Minibinder against a Vibrio PilZ domain-containing protein: a mutation-by-mutation walkthrough

The target is a PilZ domain-containing protein from Vibrio; the sequence shown may be just one domain of it.

Target sequence: MGHSISTQTRQYYRLRYPKTERPRIKAWGQQFPVTEISEKGLRLLFSSEVKVGRGTEVEGVVILSSGESVEIKGEVLRLDGAELVIKLAEGPSLKHMTAEQIRIRKKYPGFFDSIKTKNESNRQAD

Starting minibinder, 63 residues: NEFIEELLAAFKDLGYSPAIIARIDRLYIRFRRRYPEEAPEDAEDGDDDEFNEEFWDAVERVL

The two are predicted to dock like this:
């Protein structure tokens, strides 16, 4: 039951990247921009004719802007618009996520304000 | 909570001072008091997103 740190922990430390800071993931012999990452999930921009579907295994490497390479393993959950949603069995550590969170927030403080406004605008006019 | 211990260790490993780490520890305790630890394991609840946004905003102001 606990699944220890399933979806709940992933939601706590999900990081949405500004367009200019999206790291690259190397998978299927190609590279894709990563739009969102957590310990248990990843979204990438998928604009390829490569056939992928729910359950397709993904094995790859995310290159963080720190220069660190993070090996990932998981499976495709779905395609959500242009984003391929992947569930990770192996992904970044809490240390990786903490470092990335701090770095992006320091470099792009206004970016997270716009994300908060977007979320709140679903509940209010402005 | 072993999660908070991992988080504080991550800050220490990233080179933040003990004073800042202590502030983060106190922020976490305060936020957890407002958001109970046994929140539903259901990830569909929006409460997790609110905690993450508020907590990291507060951490950012301490850094």
């Amino acid at each position: 039951m606990g699944h220890s740190i399933s979806t709940q922990t992933r939601q706590y430390y999900r990081l949405r990247y500004p367009k200019t800071e999206r790291p690259r993931i190397k998978a299927w012999g190609q590279q894709f921009p990563v739009t969102e990452i957590s310990e248990k999930g990843l979204r990438l921009l998928f604009s390829s004719e490569v056939k992928v579907g729910r359950g397709t295994e993904v094995e790859g490497v995310v290159i963080l802007s720190s220069g660190e390479s993070v090996e990932i393993k998981g499976e495709v959950l779905r395609l959500d618009g242009a984003e391929l949603v992947i569930k990770l069995a192996e992904g970044p550590s809490l240390k990786h996520m903490t470092a990335e969170q701090i770095r992006i927030r320091k470099k792009y403080p206004g970016f997270f304000d716009s994300i908060k406004t977007k979320n709140e605008s679903n509940r209010q006019a402005d | 909570n072993e999660f908070i211990e991992e988080l504080l260790a991550a800050f220490k490993d990233l080179g933040y001072s003990p004073a800042i780490i202590a502030r983060i520890d106190r922020l976490y305790i305060r936020f957890r008091r407002r958001y109970p630890e046994e929140a539903p394991e259901d990830a569909e609840d929006g409460d997790d997103d609110e905690f993450n946004e508020e907590f990291w905003d507060a951490v950012e102001r301490v850094l």

Everything said here about structure and binding was computed, not measured at the bench.

The first round took the starting design as the reference and tried R32E, a swap from positive to negative charge on the binder's second helix. The predicted binding outcome, with the reference as the point of comparison, was a wash. The starting design had no reliable modelled placement on the target, and neither did the mutant, so there are no contacts to explain the result. The reference stayed as it was.

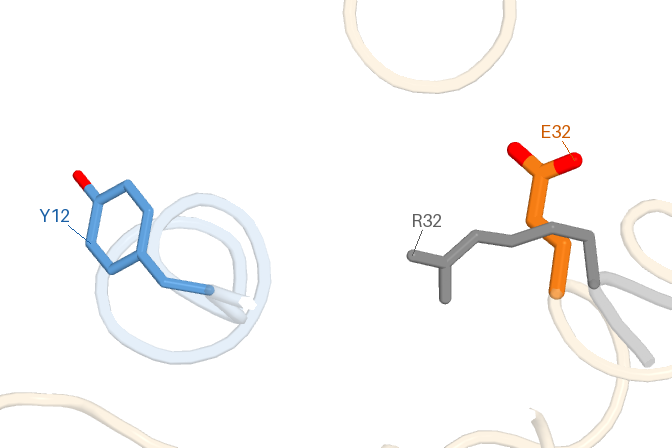
Close-up of R32E, with the old side chain in gray, the new one in orange and the target's Tyr12 in blue. These views use one predicted model apiece and draw its polar contacts as dashes; some don't hold up in repeat predictions, and the text doesn't count them.

The next round tried D49L, which puts a greasy side chain in place of an acidic one on the binder's third helix. With it, the predicted hold of the binder on the target was unchanged. Again neither version had a dependable pose, so what residue 49 was touching can't be said. The mutation was not kept.

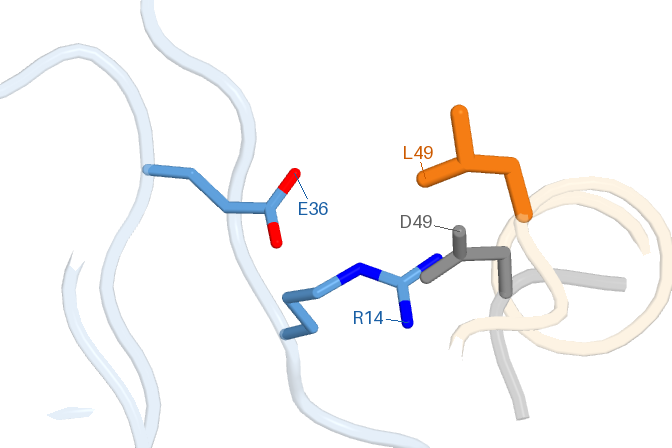
Close-up of D49L, the old binder laid onto the new pose, with the target's Arg14 and Glu36.

Round three went back to position 32 with R32L, trading the charge for a hydrophobic side chain. Relative to the reference, it was not predicted to alter the association with the target. Neither a negative charge nor a greasy group at 32 made a difference, but without a trustworthy pose the reason stays open. The starting design remained the reference.

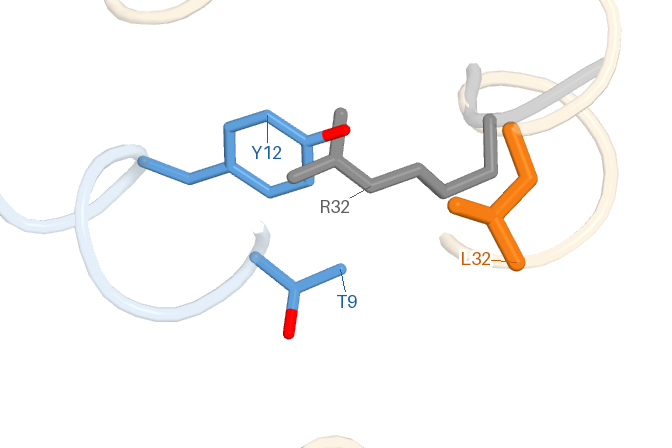
Close-up of R32L, the old binder laid onto the new pose, with the target's Thr9 and Tyr12.

Round four was E6R, reversing the charge on the binder's first helix. When it was introduced into the reference, predicted binding improved by a large margin. A confident pose now appeared, in which the binder's Arg6 formed a salt bridge with the target's Glu39, hydrogen-bonded to the backbone of Gln11 and lay against Leu94. The likely reason is charge: arginine is attracted to Glu39, whereas the original glutamate would be repelled by it. E6R was carried forward into the new reference.

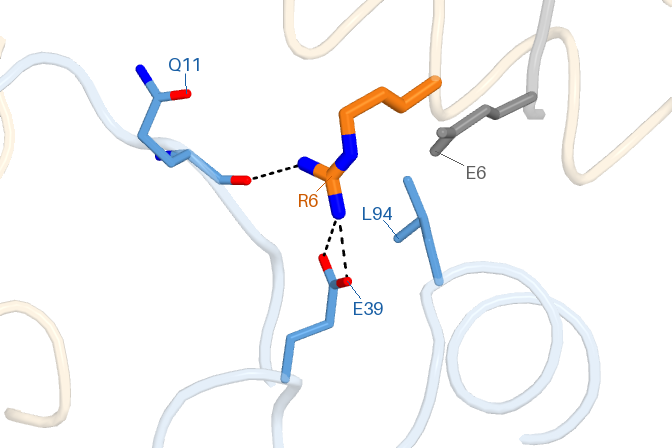
Close-up of E6R with the target's Gln11, Glu39 and Leu94.

Round five combined Y16F, A39K, N52D and D57E. A binder edited this way was predicted to bind just as strongly as the reference. Phe16 kept Tyr16's packing against the target's Ile102. Lys39 kept a backbone hydrogen bond to Gln8 but sat near Arg10 and Arg14, which share its charge. Asp52 gained a salt bridge with Arg10 in place of Asn52's packing on Tyr13 and its hydrogen bond to the backbone of Arg14. Glu57 came near Asp113, another like-charged pair. Elsewhere, the binder's Asp49 lost a salt bridge with Arg14, and Phe51 lost its packing on Tyr13. Gains and losses may have cancelled, but the four can't be separated. None was kept.

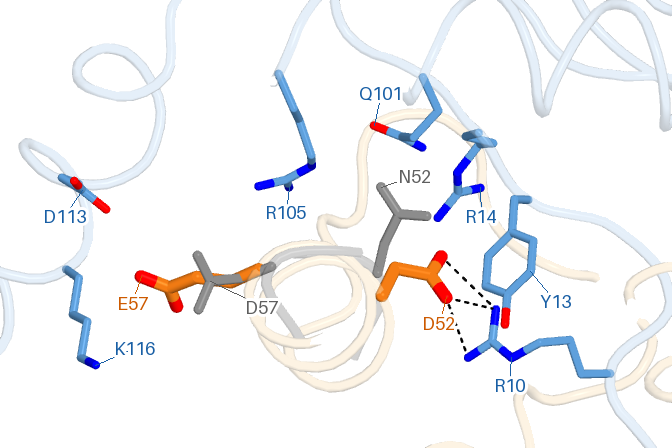
Close-up of N52D and D57E, with the target's Arg10, Tyr13, Arg14, Gln101, Arg105, Asp113 and Lys116.

Round six was R6K, which keeps the positive charge at position 6 but changes the group that carries it. With it applied, binding to the target was presumably reduced. Lys6 had only slight contact with the target's Glu39 and Leu94, and the salt bridge and the hydrogen bond to Gln11 were gone. The pose also shifted, and the binder's Asp48 lost a salt bridge with Arg10. Positive charge alone was apparently not enough here; arginine's larger head group, with more ways to hydrogen-bond, probably suits the spot better. Arg6 stayed.

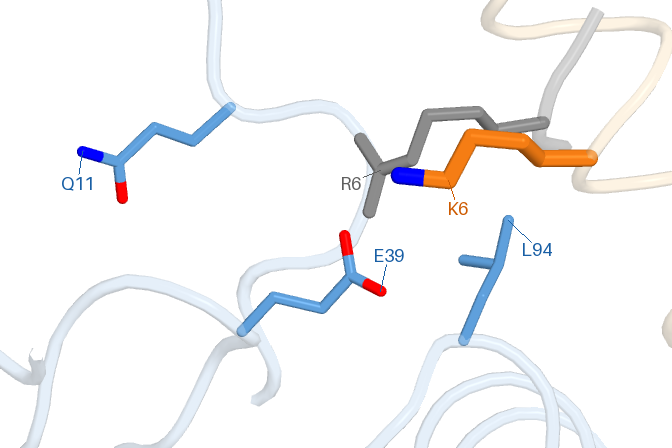
Close-up of R6K with the target's Gln11, Glu39 and Leu94.

Round seven was E60A, trimming a charged side chain near the end of the third helix down to a methyl group. The predicted outcome, compared with the reference, was a gain. Glu60 had packed on the target's Lys106, while Ala60 made only light contact with Arg105 and Lys106. The backbone of the binder's Leu63 picked up a hydrogen bond to Lys106, but Asp48 lost a salt bridge with Arg10 and Glu53 lost packing on Phe112. The smaller residue may let the end of the chain sit closer, though the contacts don't settle it. E60A joined E6R in the reference.

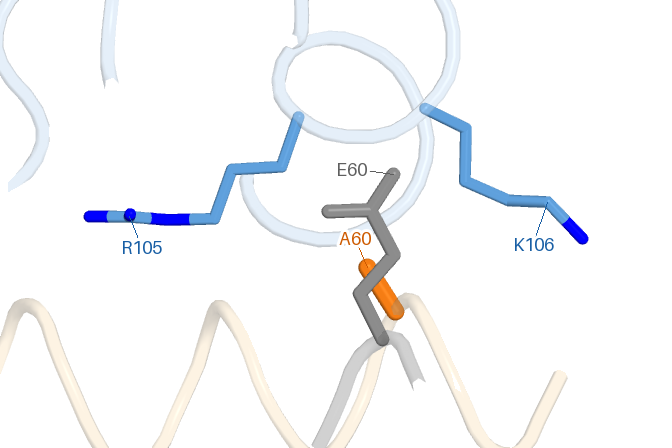
Close-up of E60A with the target's Arg105 and Lys106.

Round eight combined F3Q, D13Y, F51Q and N52E. With these four, the predicted hold of the binder on the target loosened badly, and no reliable pose remained. In the reference, Phe3 had packed on the target's Gln11, Tyr12, Tyr13 and Leu94, Asp13 on Lys95, and Phe51 on Arg10 and Tyr13, while Asn52 packed on Tyr13 and hydrogen-bonded to the backbone of Arg14. Losing two aromatic side chains at once is a plausible cause, but the round can't say which mutation did the damage. All four were dropped.

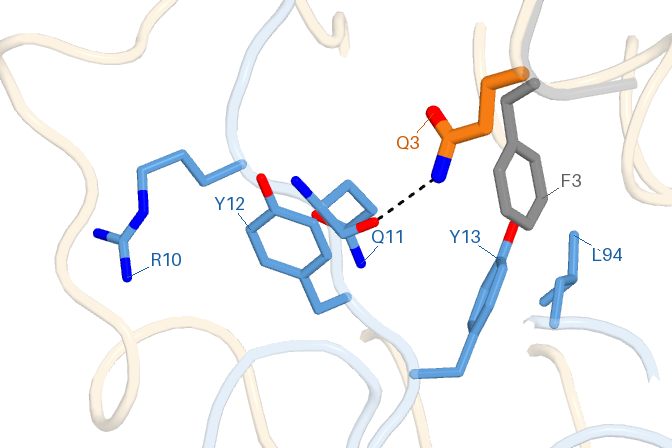
Close-up of F3Q with the target's Arg10, Gln11, Tyr12, Tyr13 and Leu94.

Round nine was N52Q, which lengthens the side chain but keeps its amide. Relative to the reference, it was not predicted to alter the association with the target. Gln52 still packed on Tyr13 and hydrogen-bonded to the backbone of Arg14, and the backbone of the binder's Ala43 gained a hydrogen bond to Arg14. Keeping the same polar group probably explains the even result. Asn52 stayed.

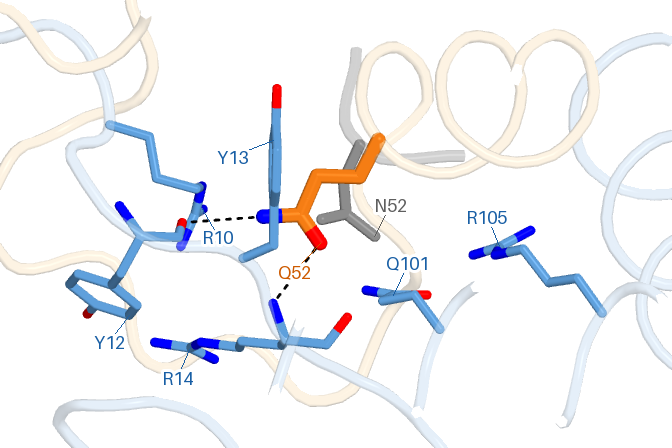
Close-up of N52Q with the target's Arg10, Tyr12, Tyr13, Arg14, Gln101 and Arg105.

Round ten was D48A, removing an acidic side chain from the loop before the third helix. When it was introduced into the reference, predicted binding was left essentially unchanged. Asp48 had packed on the target's Arg10; Ala48 only grazed Arg14 and Asn119. The pose shifted, giving backbone hydrogen bonds from the binder's Asp45 to Arg78 and from Asp47 to Arg14, plus packing of Glu53 on Ile115. It also cost Phe3's packing on Gln11 and Asp49's salt bridge with Arg14. The gains and losses look roughly balanced. Asp48 stayed.

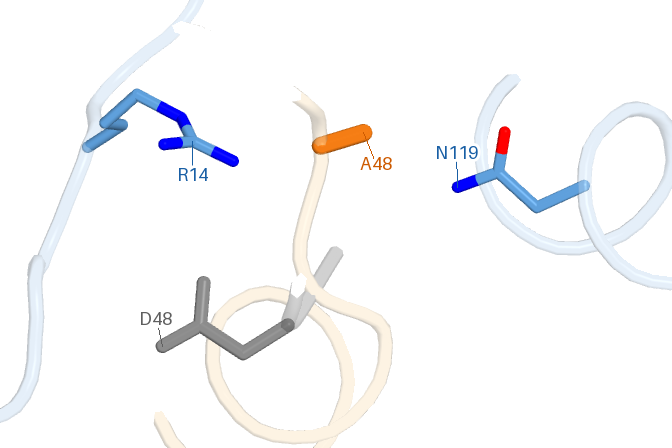
Close-up of D48A, the old binder laid onto the new pose, with the target's Arg14 and Asn119.

Round eleven was G46E, adding a charged side chain to the same loop. A binder edited this way was predicted to bind just as strongly as before. Gly46 had made only marginal contact with the target's Arg14, and Glu46 made only marginal contact with Asn122. With so little touching either way, there was probably little to change. Gly46 stayed.

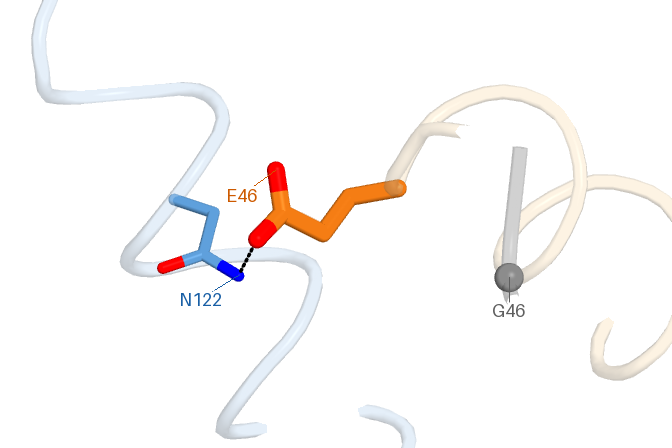
Close-up of G46E, the old binder laid onto the new pose, with the target's Asn122.

Round twelve combined F3A, A43P, D49R and L63V. With them applied, binding to the target was presumably enhanced. Ala3 kept contact with the target's Gln11 but gave up Tyr12, Tyr13 and Leu94. Pro43 kept its backbone hydrogen bond to Tyr12. Arg49 swapped Asp49's salt bridge with Arg14 for one with Glu36, despite sitting near the like-charged Arg14 and Arg43. Val63 still packed on Ile102 but lost its backbone hydrogen bond to Lys106, which the backbone of Ala60 took over. The pose shifted as well, and the binder's Glu53 and Val59 gained packing on Ile115 and Ile102. No single mutation can be credited. All four entered the reference.

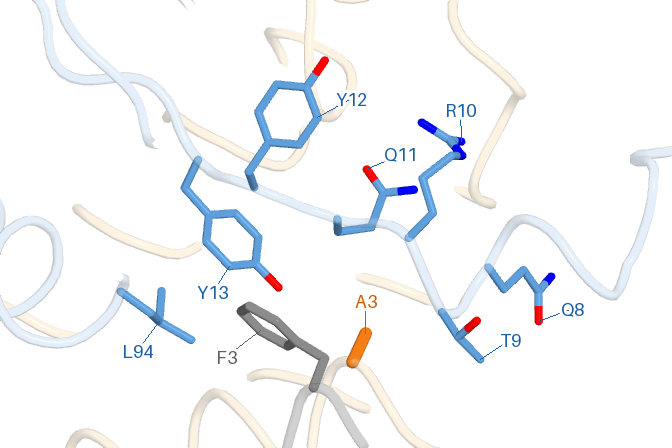
Close-up of F3A with the target's Gln8, Thr9, Arg10, Gln11, Tyr12, Tyr13 and Leu94.

Round thirteen was E41A, removing a charge from a binder loop. The predicted outcome, against the reference, was a wash. Neither Glu41 nor Ala41 had a steady contact with the target, which probably accounts for it. Glu41 stayed.

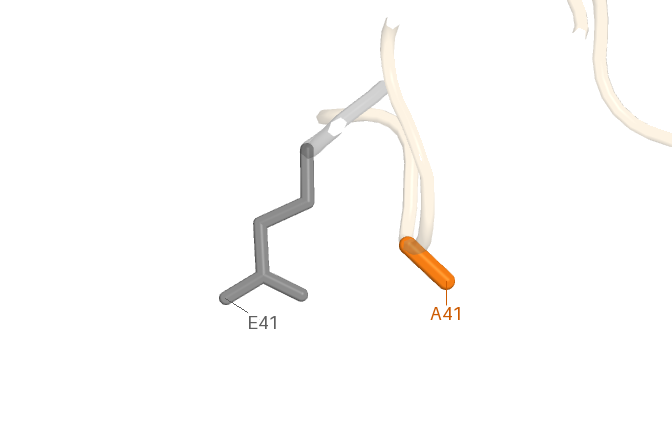
Close-up of E41A, the old binder laid onto the new pose, with no target residue near enough to be drawn.

Round fourteen was A39E, adding a negative charge to that loop. With it, the predicted hold of the binder on the target was unchanged. Neither version touched the target steadily, so the new charge probably had no close partner. Ala39 stayed.

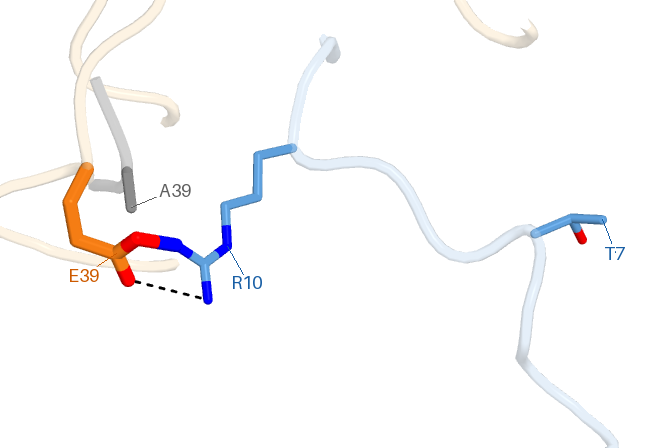
Close-up of A39E with the target's Thr7 and Arg10.

Round fifteen was W56N, replacing a large aromatic on the third helix with a small polar residue. Relative to the reference, it was predicted to weaken the association with the target severely. Trp56 had packed on Tyr13, Thr98, Gln101 and Arg105. Asn56 hydrogen-bonded to Tyr13 and Gln101 and touched Phe112, but the binder settled in a different pose. Those polar contacts probably couldn't replace the tryptophan's broad nonpolar surface. Trp56 stayed.

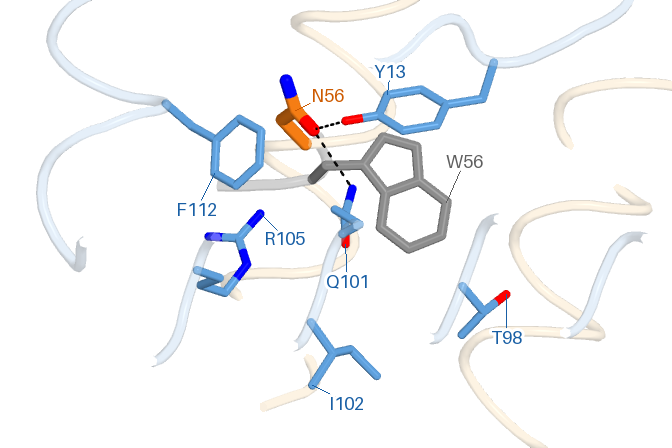
Close-up of W56N with the target's Tyr13, Thr98, Gln101, Ile102, Arg105 and Phe112.

Round sixteen was L7E, placing a charge on the first helix beside Arg6. When it was introduced into the reference, predicted binding was weakened by a large margin. Leu7 had packed on the target's Leu94. Glu7 still touched Leu94 and added packing and a hydrogen bond to Tyr13, but the pose shifted and Arg6 lost both its salt bridge with Glu39 and its hydrogen bond to Gln11. A charged group is probably a poor match for Leu94. Leu7 stayed.

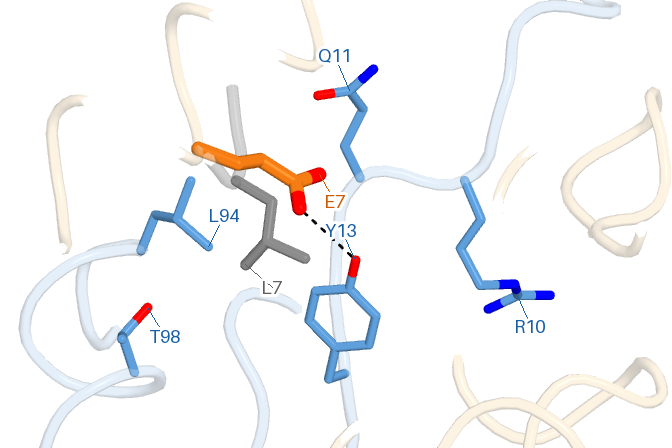
Close-up of L7E with the target's Arg10, Gln11, Tyr13, Leu94 and Thr98.

Round seventeen was D57R, a charge reversal on the third helix. The edited binder was predicted to bind just as strongly as the reference. Asp57 had a salt bridge with the target's Lys116 while sitting near the like-charged Asp113; Arg57 paired with Asp113 instead. One salt bridge probably stood in for the other, although Arg6 lost its hydrogen bond to Gln11. Asp57 stayed.

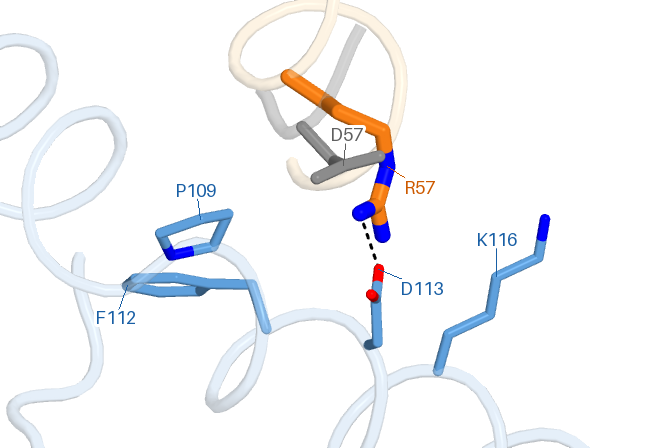
Close-up of D57R with the target's Pro109, Phe112, Asp113 and Lys116.

Round eighteen was E2Q, neutralizing a charge near the start of the first helix. With it applied, binding to the target was presumably maintained. Glu2 had only brushed the target's Thr9, and Gln2 had no steady contact, so there was probably little to lose. Glu2 stayed.

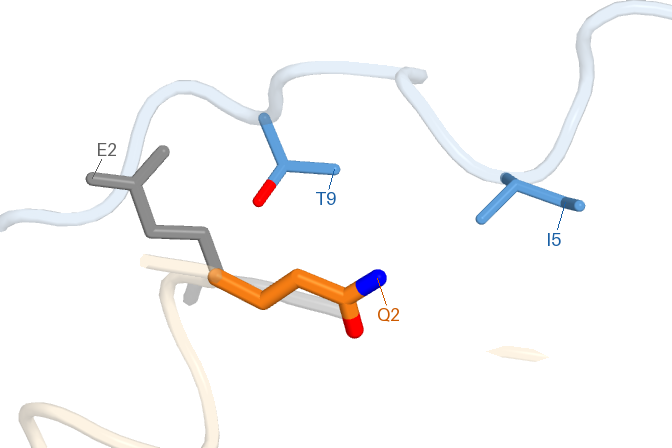
Close-up of E2Q with the target's Ile5 and Thr9.

The best design overall was therefore the reference from round twelve, carrying E6R, E60A, F3A, A43P, D49R and L63V. It was predicted to bind far better than the starting design, with a confident interface.

Final sequence: NEAIERLLAAFKDLGYSPAIIARIDRLYIRFRRRYPEEAPEDPEDGDDREFNEEFWDAVARVV

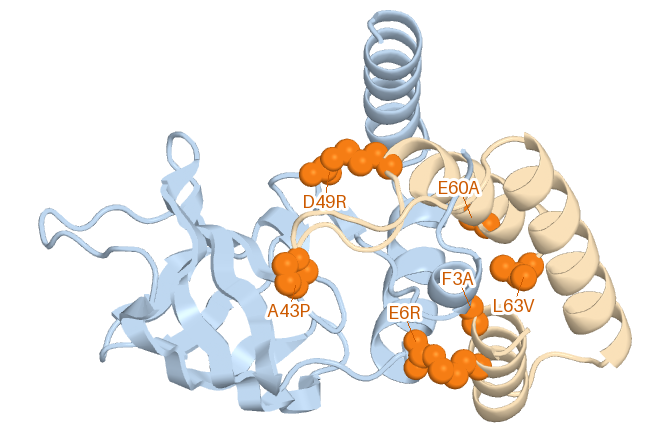
The whole final complex, target in pale blue and binder in pale orange, with the side chains that differ from the start shown as orange spheres.

As for what this target wants, the predictions favor three anchors on the binder. Position 6 wants arginine, to pair with the target's Glu39 and reach the backbone of Gln11; glutamate and lysine both came out worse. Position 7 wants a greasy side chain such as leucine against Leu94, not a charge. Position 56 wants the broad tryptophan over Tyr13, Thr98, Gln101 and Arg105, not a small polar residue; other aromatics weren't tried.

Some positions are more forgiving. An amide at 52 works as asparagine or glutamine, and 57 tolerates either charge because Asp113 and Lys116 are both nearby. Changes at 2, 41, 46 and 48 made little predicted difference, nor did glutamate at 39. At 60, alanine is favored over glutamate, though the reason is less clear.

Alanine at 3, proline at 43, arginine at 49 and valine at 63 are favored only as a set. Likewise, glutamine at 3 and 51, tyrosine at 13 and glutamate at 52 are a combination to avoid, with no single culprit identified. In short, the predictions favor protecting the arginine, leucine and tryptophan anchors first, and making changes where the binder hardly touches the target.